The target was dynein light chain, with the sequence: MQFSKVIVKDTDMNDEMMELAIRVTACAMDRFQADMDVANYIKTQFNKKYGRSWHCIVGRRFGSDVSHEERSFIYFFLGDRAILLYKSG

The starting binder was a nanobody (VHH), numbered sequentially along its chain: QLQLVESGGGLVQAGGSLRLSCTASGSVYRMGWFRQGPGKEREFVASILWSVGATYYADSVKGRFTISRDNAKNTLYLQMNSLKSEDTAVYYCAAGLEPSSDRTYDHWGKGTRVTVSS

All structures and judgements of binding described here came from computation rather than measurement.

The first design changed the binder's T55→M, and predicted affinity increased. T55 had paired its backbone with target strand residues V6 and V8, making a further hydrogen bond to the V6 backbone. Methionine gave up that extra bond but kept the pairing and lay against target K5. Its long, flexible side chain probably suited the aliphatic stem of the lysine. This design became the current lead.

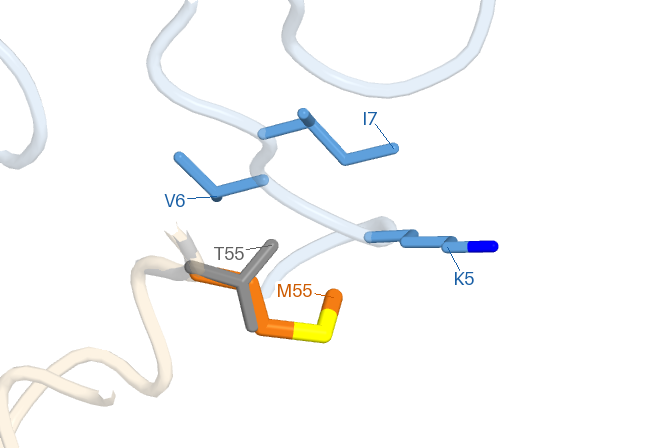
The binder's T55→M beside target K5, V6 and I7, with the old side chain in gray, the new one in orange and target residues in blue. In every panel, a dashed line is a polar contact in that particular model; only those that persist from model to model count as bonds in the text.

Changing the binder's V52→L was predicted to impair binding. Leucine touched the same target residues as valine (F3, E19, I22 and R23), but binder L49 and S51 both lost their contacts with target E19. The shape of leucine may have shifted its neighbours without reaching any new partner. Valine was retained.

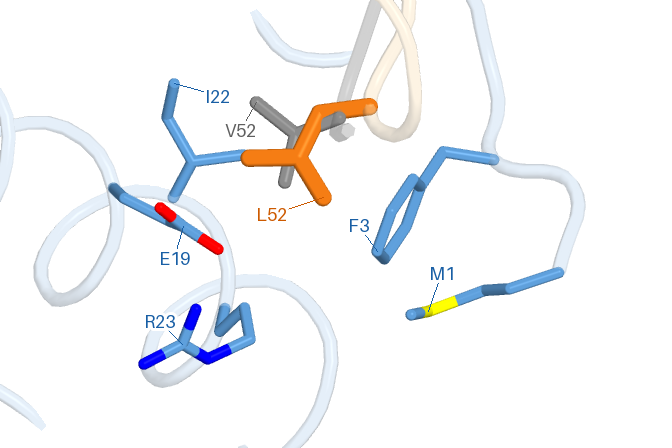
The binder's V52→L with target F3, E19, I22 and R23.

With R30→Y in the binder, predicted affinity decreased. Arginine had formed a salt bridge with D15 on the target helix, whereas tyrosine only grazed that residue. Binder R103 acquired a salt bridge to the same aspartate, but this apparently did not compensate for the positive charge lost at position 30, and the change was dropped.

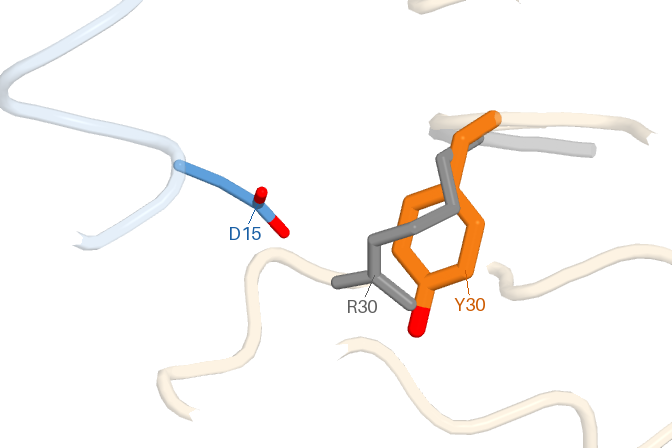
The binder's R30→Y next to target D15.

The binder changes V52→L, S100→R and D102→E, made together, caused a large decrease in predicted affinity. In the current lead, V52 sat against target F3 and the helix, the S100 backbone hydrogen-bonded to target D15, and D102 formed a salt bridge with target R71. The new design could not be placed reliably on the target, so its contacts gave no way to apportion the loss. None of the changes was kept.

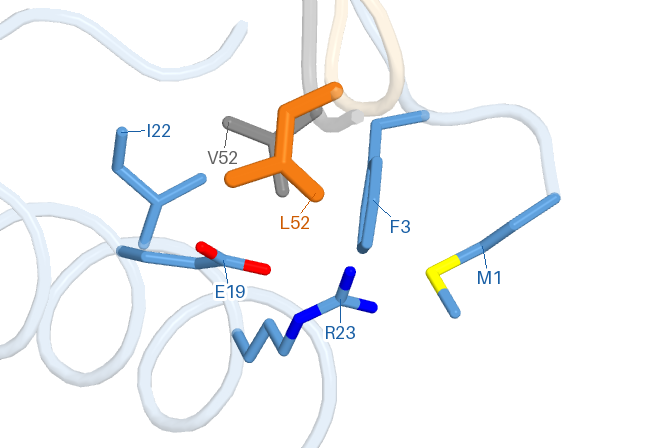
The binder's V52→L, one of this design's changes, among target F3, E19, I22 and R23.

The binder's S51→G left predicted affinity about the same. Serine had hydrogen-bonded to target E19, while glycine made only glancing contact with target R23. That bond therefore seemed to contribute little, as is common where water can satisfy the same polar groups. The current lead kept its serine.

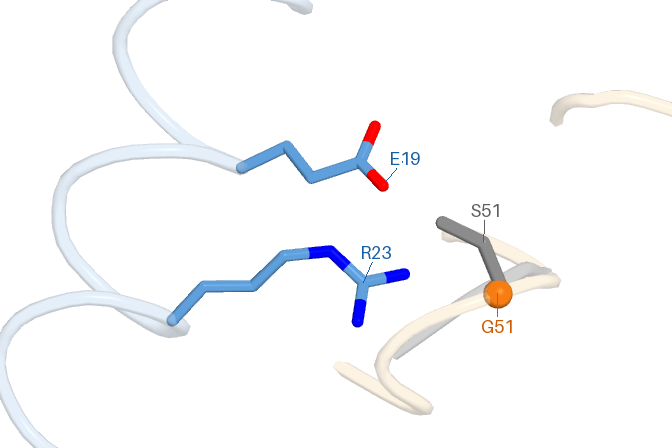
The binder's S51→G near target E19 and R23.

A design combining L49→T, G53→S and R103→S in the binder was predicted to impair binding severely. Previously, L49 had rested on target E19, G53 had lain just within reach of target V6, and R103 had donated a hydrogen bond to the backbone of target M13. No dependable model of the new complex emerged. Shortening the side chains at 49 and 103 may have withdrawn support, although no change was isolated, and all three were discarded.

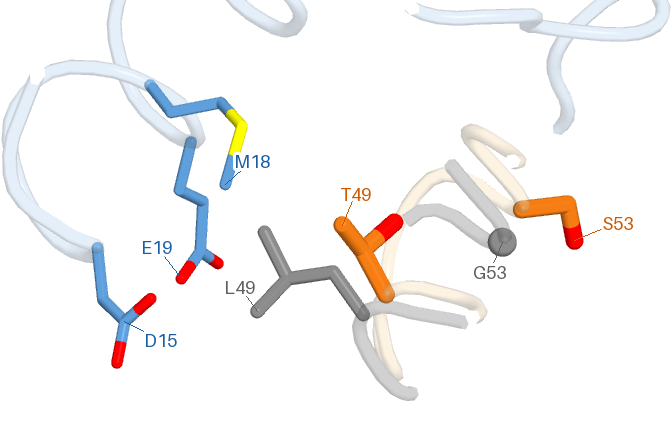
The binder's L49→T and G53→S, laid onto the earlier design's pose, with target D15, M18 and E19.

Introducing L49→W into the binder increased predicted affinity. Where leucine had contacted target E19, tryptophan hydrogen-bonded to target D15 and packed against target M18. An indole offers both a broad nonpolar face and an NH donor, a plausible match for a helix presenting a methionine beside a carboxylate. The design, carrying W49 and M55, became the current lead.

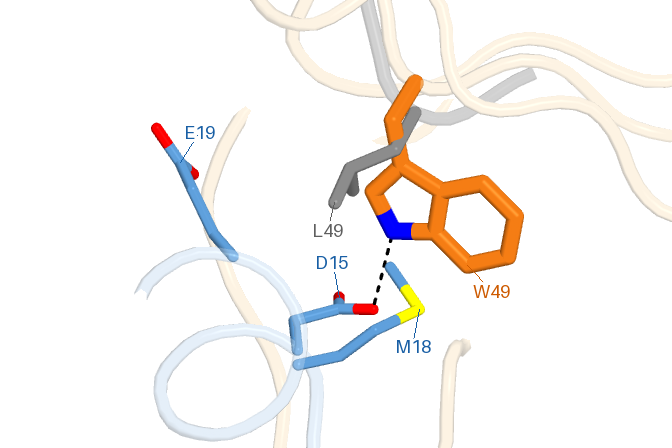
The binder's L49→W with target D15, M18 and E19.

When the binder's S100→R was made alone, predicted affinity decreased sharply. S100 had engaged target D15 through backbone hydrogen bonds, and with arginine the binder had no well-defined position on the target. Arginine has the same backbone groups, so its bulk or charge probably disturbed the close approach of the loop. This change might also have sufficed to explain the earlier loss when it accompanied V52→L and D102→E. Serine stayed.

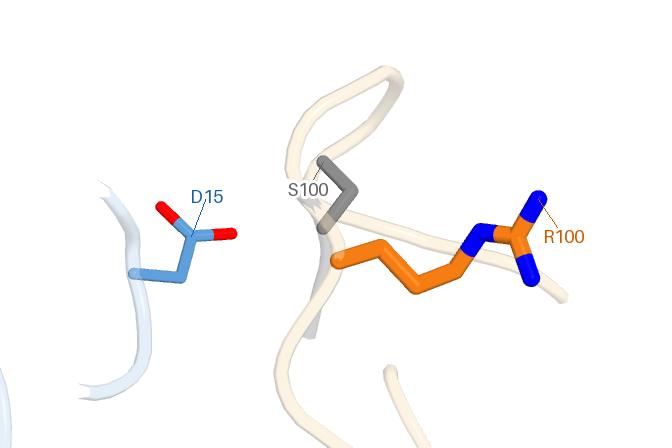
The binder's S100→R beside target D15.

Together, the binder changes W49→L, S51→K and M55→T were predicted to impair binding greatly. In the current lead, W49 contacted target D15 and M18, S51 hydrogen-bonded to target E19 and R23, and M55 lay along the target strand. The altered complex was too uncertain to interpret and was set aside. However, two changes simply restored starting residues, leaving K51 as the only difference from the starting binder, which did have a modelled interface. Lysine therefore seemed poorly tolerated, perhaps because it brought a long, positive side chain close to target R23.

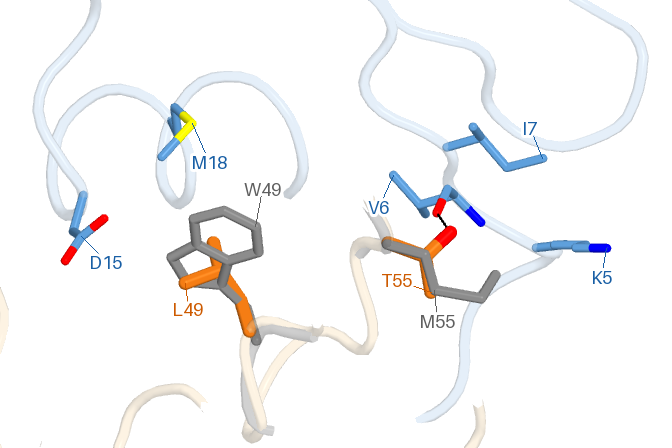
The binder's M55→T and W49→L with target K5, V6, I7, D15 and M18.

The change G53→F in the binder decreased predicted affinity. Glycine had only skimmed target V6, and the much larger phenylalanine made similarly marginal contact with target K5 and V6. Binder M55 even gained packing against target I7, so the contacts did not explain the result. The turn may have needed the flexibility of glycine, which was retained.

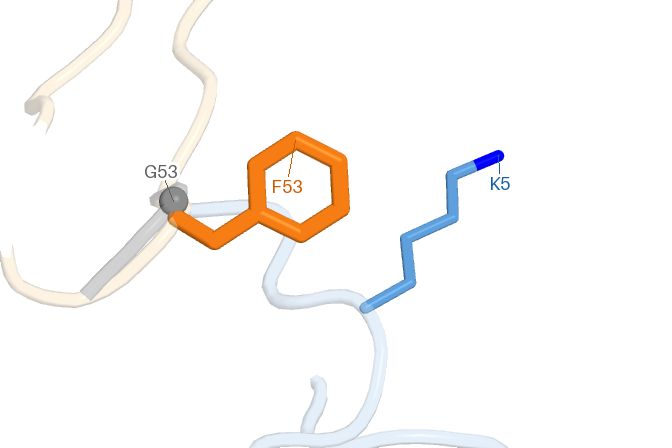
The binder's G53→F near target K5.

Reversing a binder charge with R103→E produced a large decrease in predicted affinity. In the current lead, arginine hydrogen-bonded to the backbone of target M13 and formed a salt bridge with target D15. The glutamate design yielded no trustworthy arrangement of the two proteins. A carboxylate cannot donate that hydrogen bond and would be expected to repel the aspartate, which offered a likely explanation. The change was rejected.

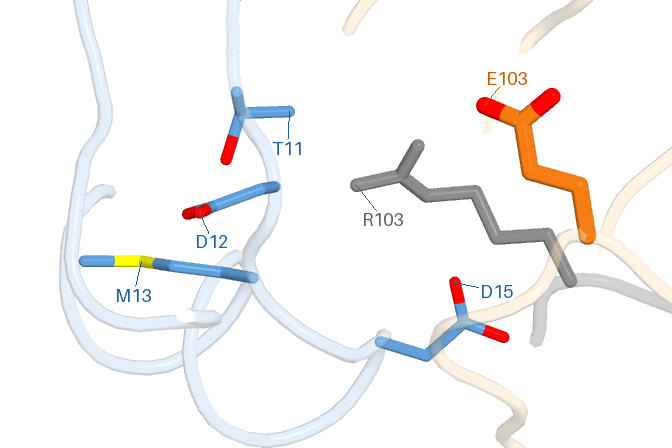
The binder's R103→E, superimposed on the earlier design's pose, with target T11, D12, M13 and D15.

The combination of W49→Y, V52→F and Y56→L in the binder was predicted to improve binding. Tyrosine preserved the hydrogen bond to target D15 and the contact with target M18, and it also packed against the aspartate. F52 rested on target E19 and I22 but lacked valine's contacts with target F3 and R23. L56 maintained the packing on target V8, while binder A54 lost touch with target V6. A closer fit of the two rings to the helix was one possible cause, but no single change could be credited. All three passed into the current lead.

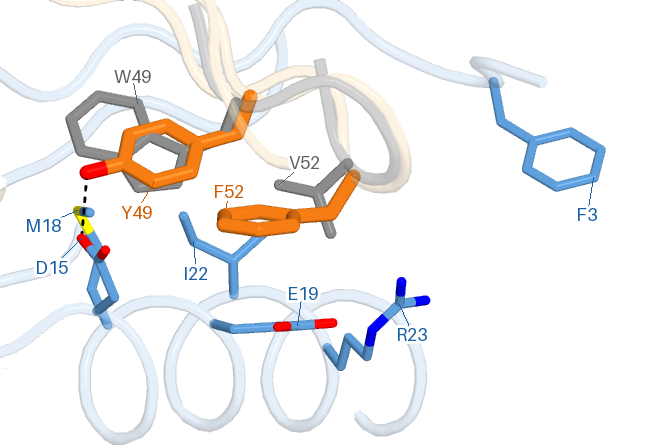
The binder's V52→F and W49→Y with target F3, D15, M18, E19, I22 and R23.

After the binder change R103→N, predicted affinity decreased. Asparagine hydrogen-bonded to target D15 in place of arginine's bond to the target M13 backbone, and binder S51 lost its bond to target R23. The penalty was milder than that seen with glutamate, consistent with a neutral donor being acceptable near the aspartate while lacking the reach and charge of arginine. R103 remained.

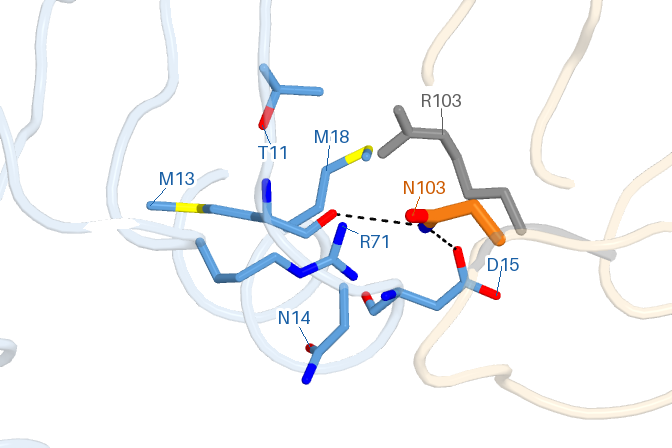
The binder's R103→N among target M13, N14, D15 and R71.

The binder's Y49→L was predicted to impair binding severely. Tyrosine had both hydrogen-bonded to target D15 and packed on target D15 and M18, whereas the leucine design could not be positioned with confidence. This supported the value of an aromatic donor at 49. Since leucine had been compatible with the starting interface, the changes made elsewhere may have increased the binder's reliance on this position. The current lead kept Y49.

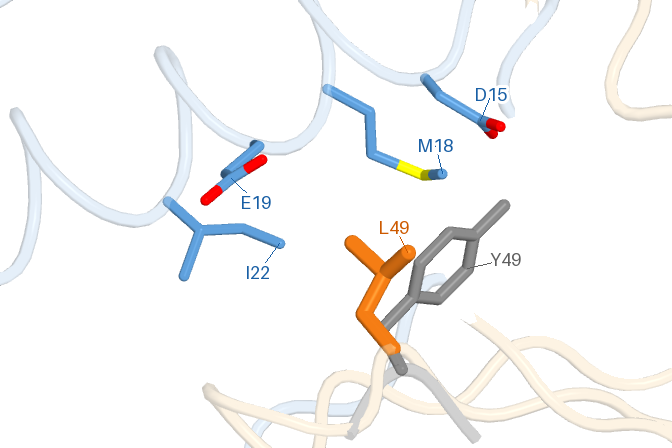
The binder's Y49→L facing target D15, M18, E19 and I22.

With Y49→F, F52→I and R103→N in the binder, predicted affinity decreased greatly. F49 still packed on target D15 and M18 but lacked the hydroxyl needed for the hydrogen bond. I52 touched target F3 as well as E19 and I22, and N103 bonded to target D15, R71 and the M13 backbone. Elsewhere, binder Y29 and A54 gained packing on target E19 and V6, respectively, while binder P99 lost contact with target E16. The missing hydroxyl was a plausible contributor, but R103→N had already been unfavourable alone and the effect of isoleucine was unknown. Despite its new contacts, the design was not carried forward.

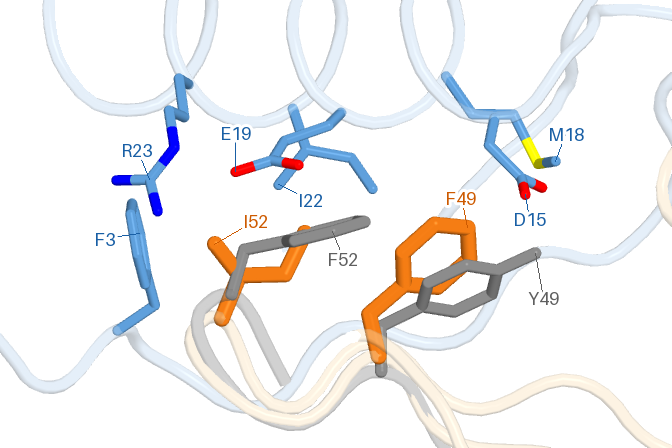
The binder's F52→I and Y49→F with target F3, D15, M18, E19, I22 and R23.

Making F52→Q, S100→H and S101→D together in the binder was predicted to impair binding heavily. In the current lead, F52 covered target E19 and I22, while the backbones of S100 and S101 hydrogen-bonded to target D15 and R71, respectively. No reliable complex was obtained after the changes. Lost hydrophobic packing, extra bulk at 100 and a negative charge near the acidic helix could each have contributed, and the current lead stood.

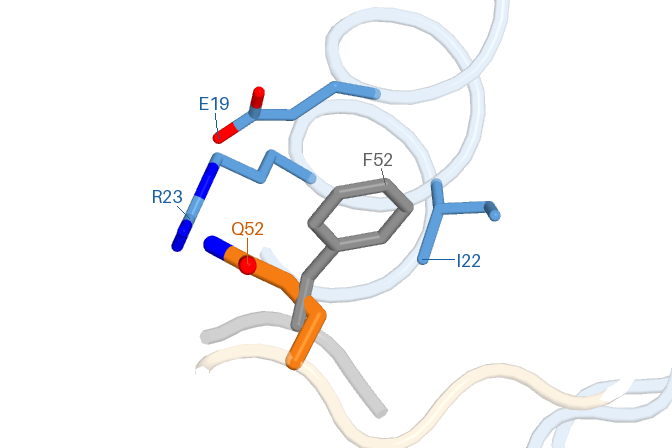
The binder's F52→Q, placed on the earlier design's pose, with target E19, I22 and R23.

The best design overall thus carried L49→Y, V52→F, T55→M and Y56→L. Its interface was modelled with confidence, and its predicted affinity was far higher than that of the starting nanobody.

Its sequence was: QLQLVESGGGLVQAGGSLRLSCTASGSVYRMGWFRQGPGKEREFVASIYWSFGAMLYADSVKGRFTISRDNAKNTLYLQMNSLKSEDTAVYYCAAGLEPSSDRTYDHWGKGTRVTVSS

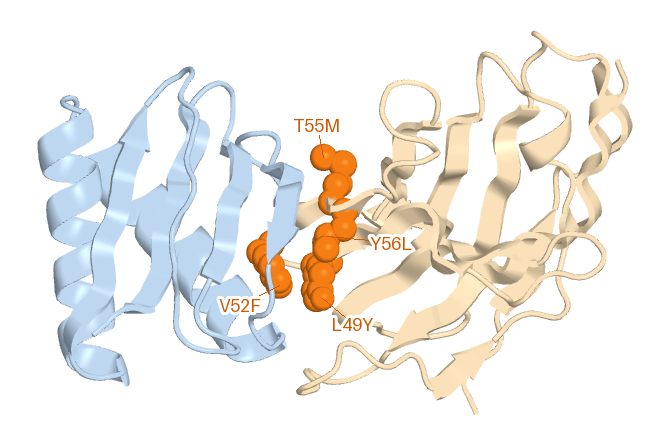
The whole final complex, with the target in pale blue, the binder in pale orange and the side chains that differ from the start as orange spheres.

Taken together, the predictions favoured a binder that surrounded target D15 with complementary groups: a positive side chain at 30, an aromatic hydrogen-bond donor at 49 that also covered target M18, and a small residue at 100 whose backbone could approach closely. Arginine was preferred at binder position 103, where it reached the target M13 backbone, while binder S101 and D102 engaged target R71. Along the target strand, the favoured arrangement was backbone pairing with V6 and V8, with methionine at binder position 55 lying against target K5. Hydrophobic residues at binder positions 52 and 56 met target I22 and V8, although phenylalanine and leucine were supported there only in combination with Y49. The predictions disfavoured binders that lost the positive charge at 30 or 103, lacked the donor at 49, or carried leucine at 52, a bulky residue at 53 or 100 or, probably, lysine at 51.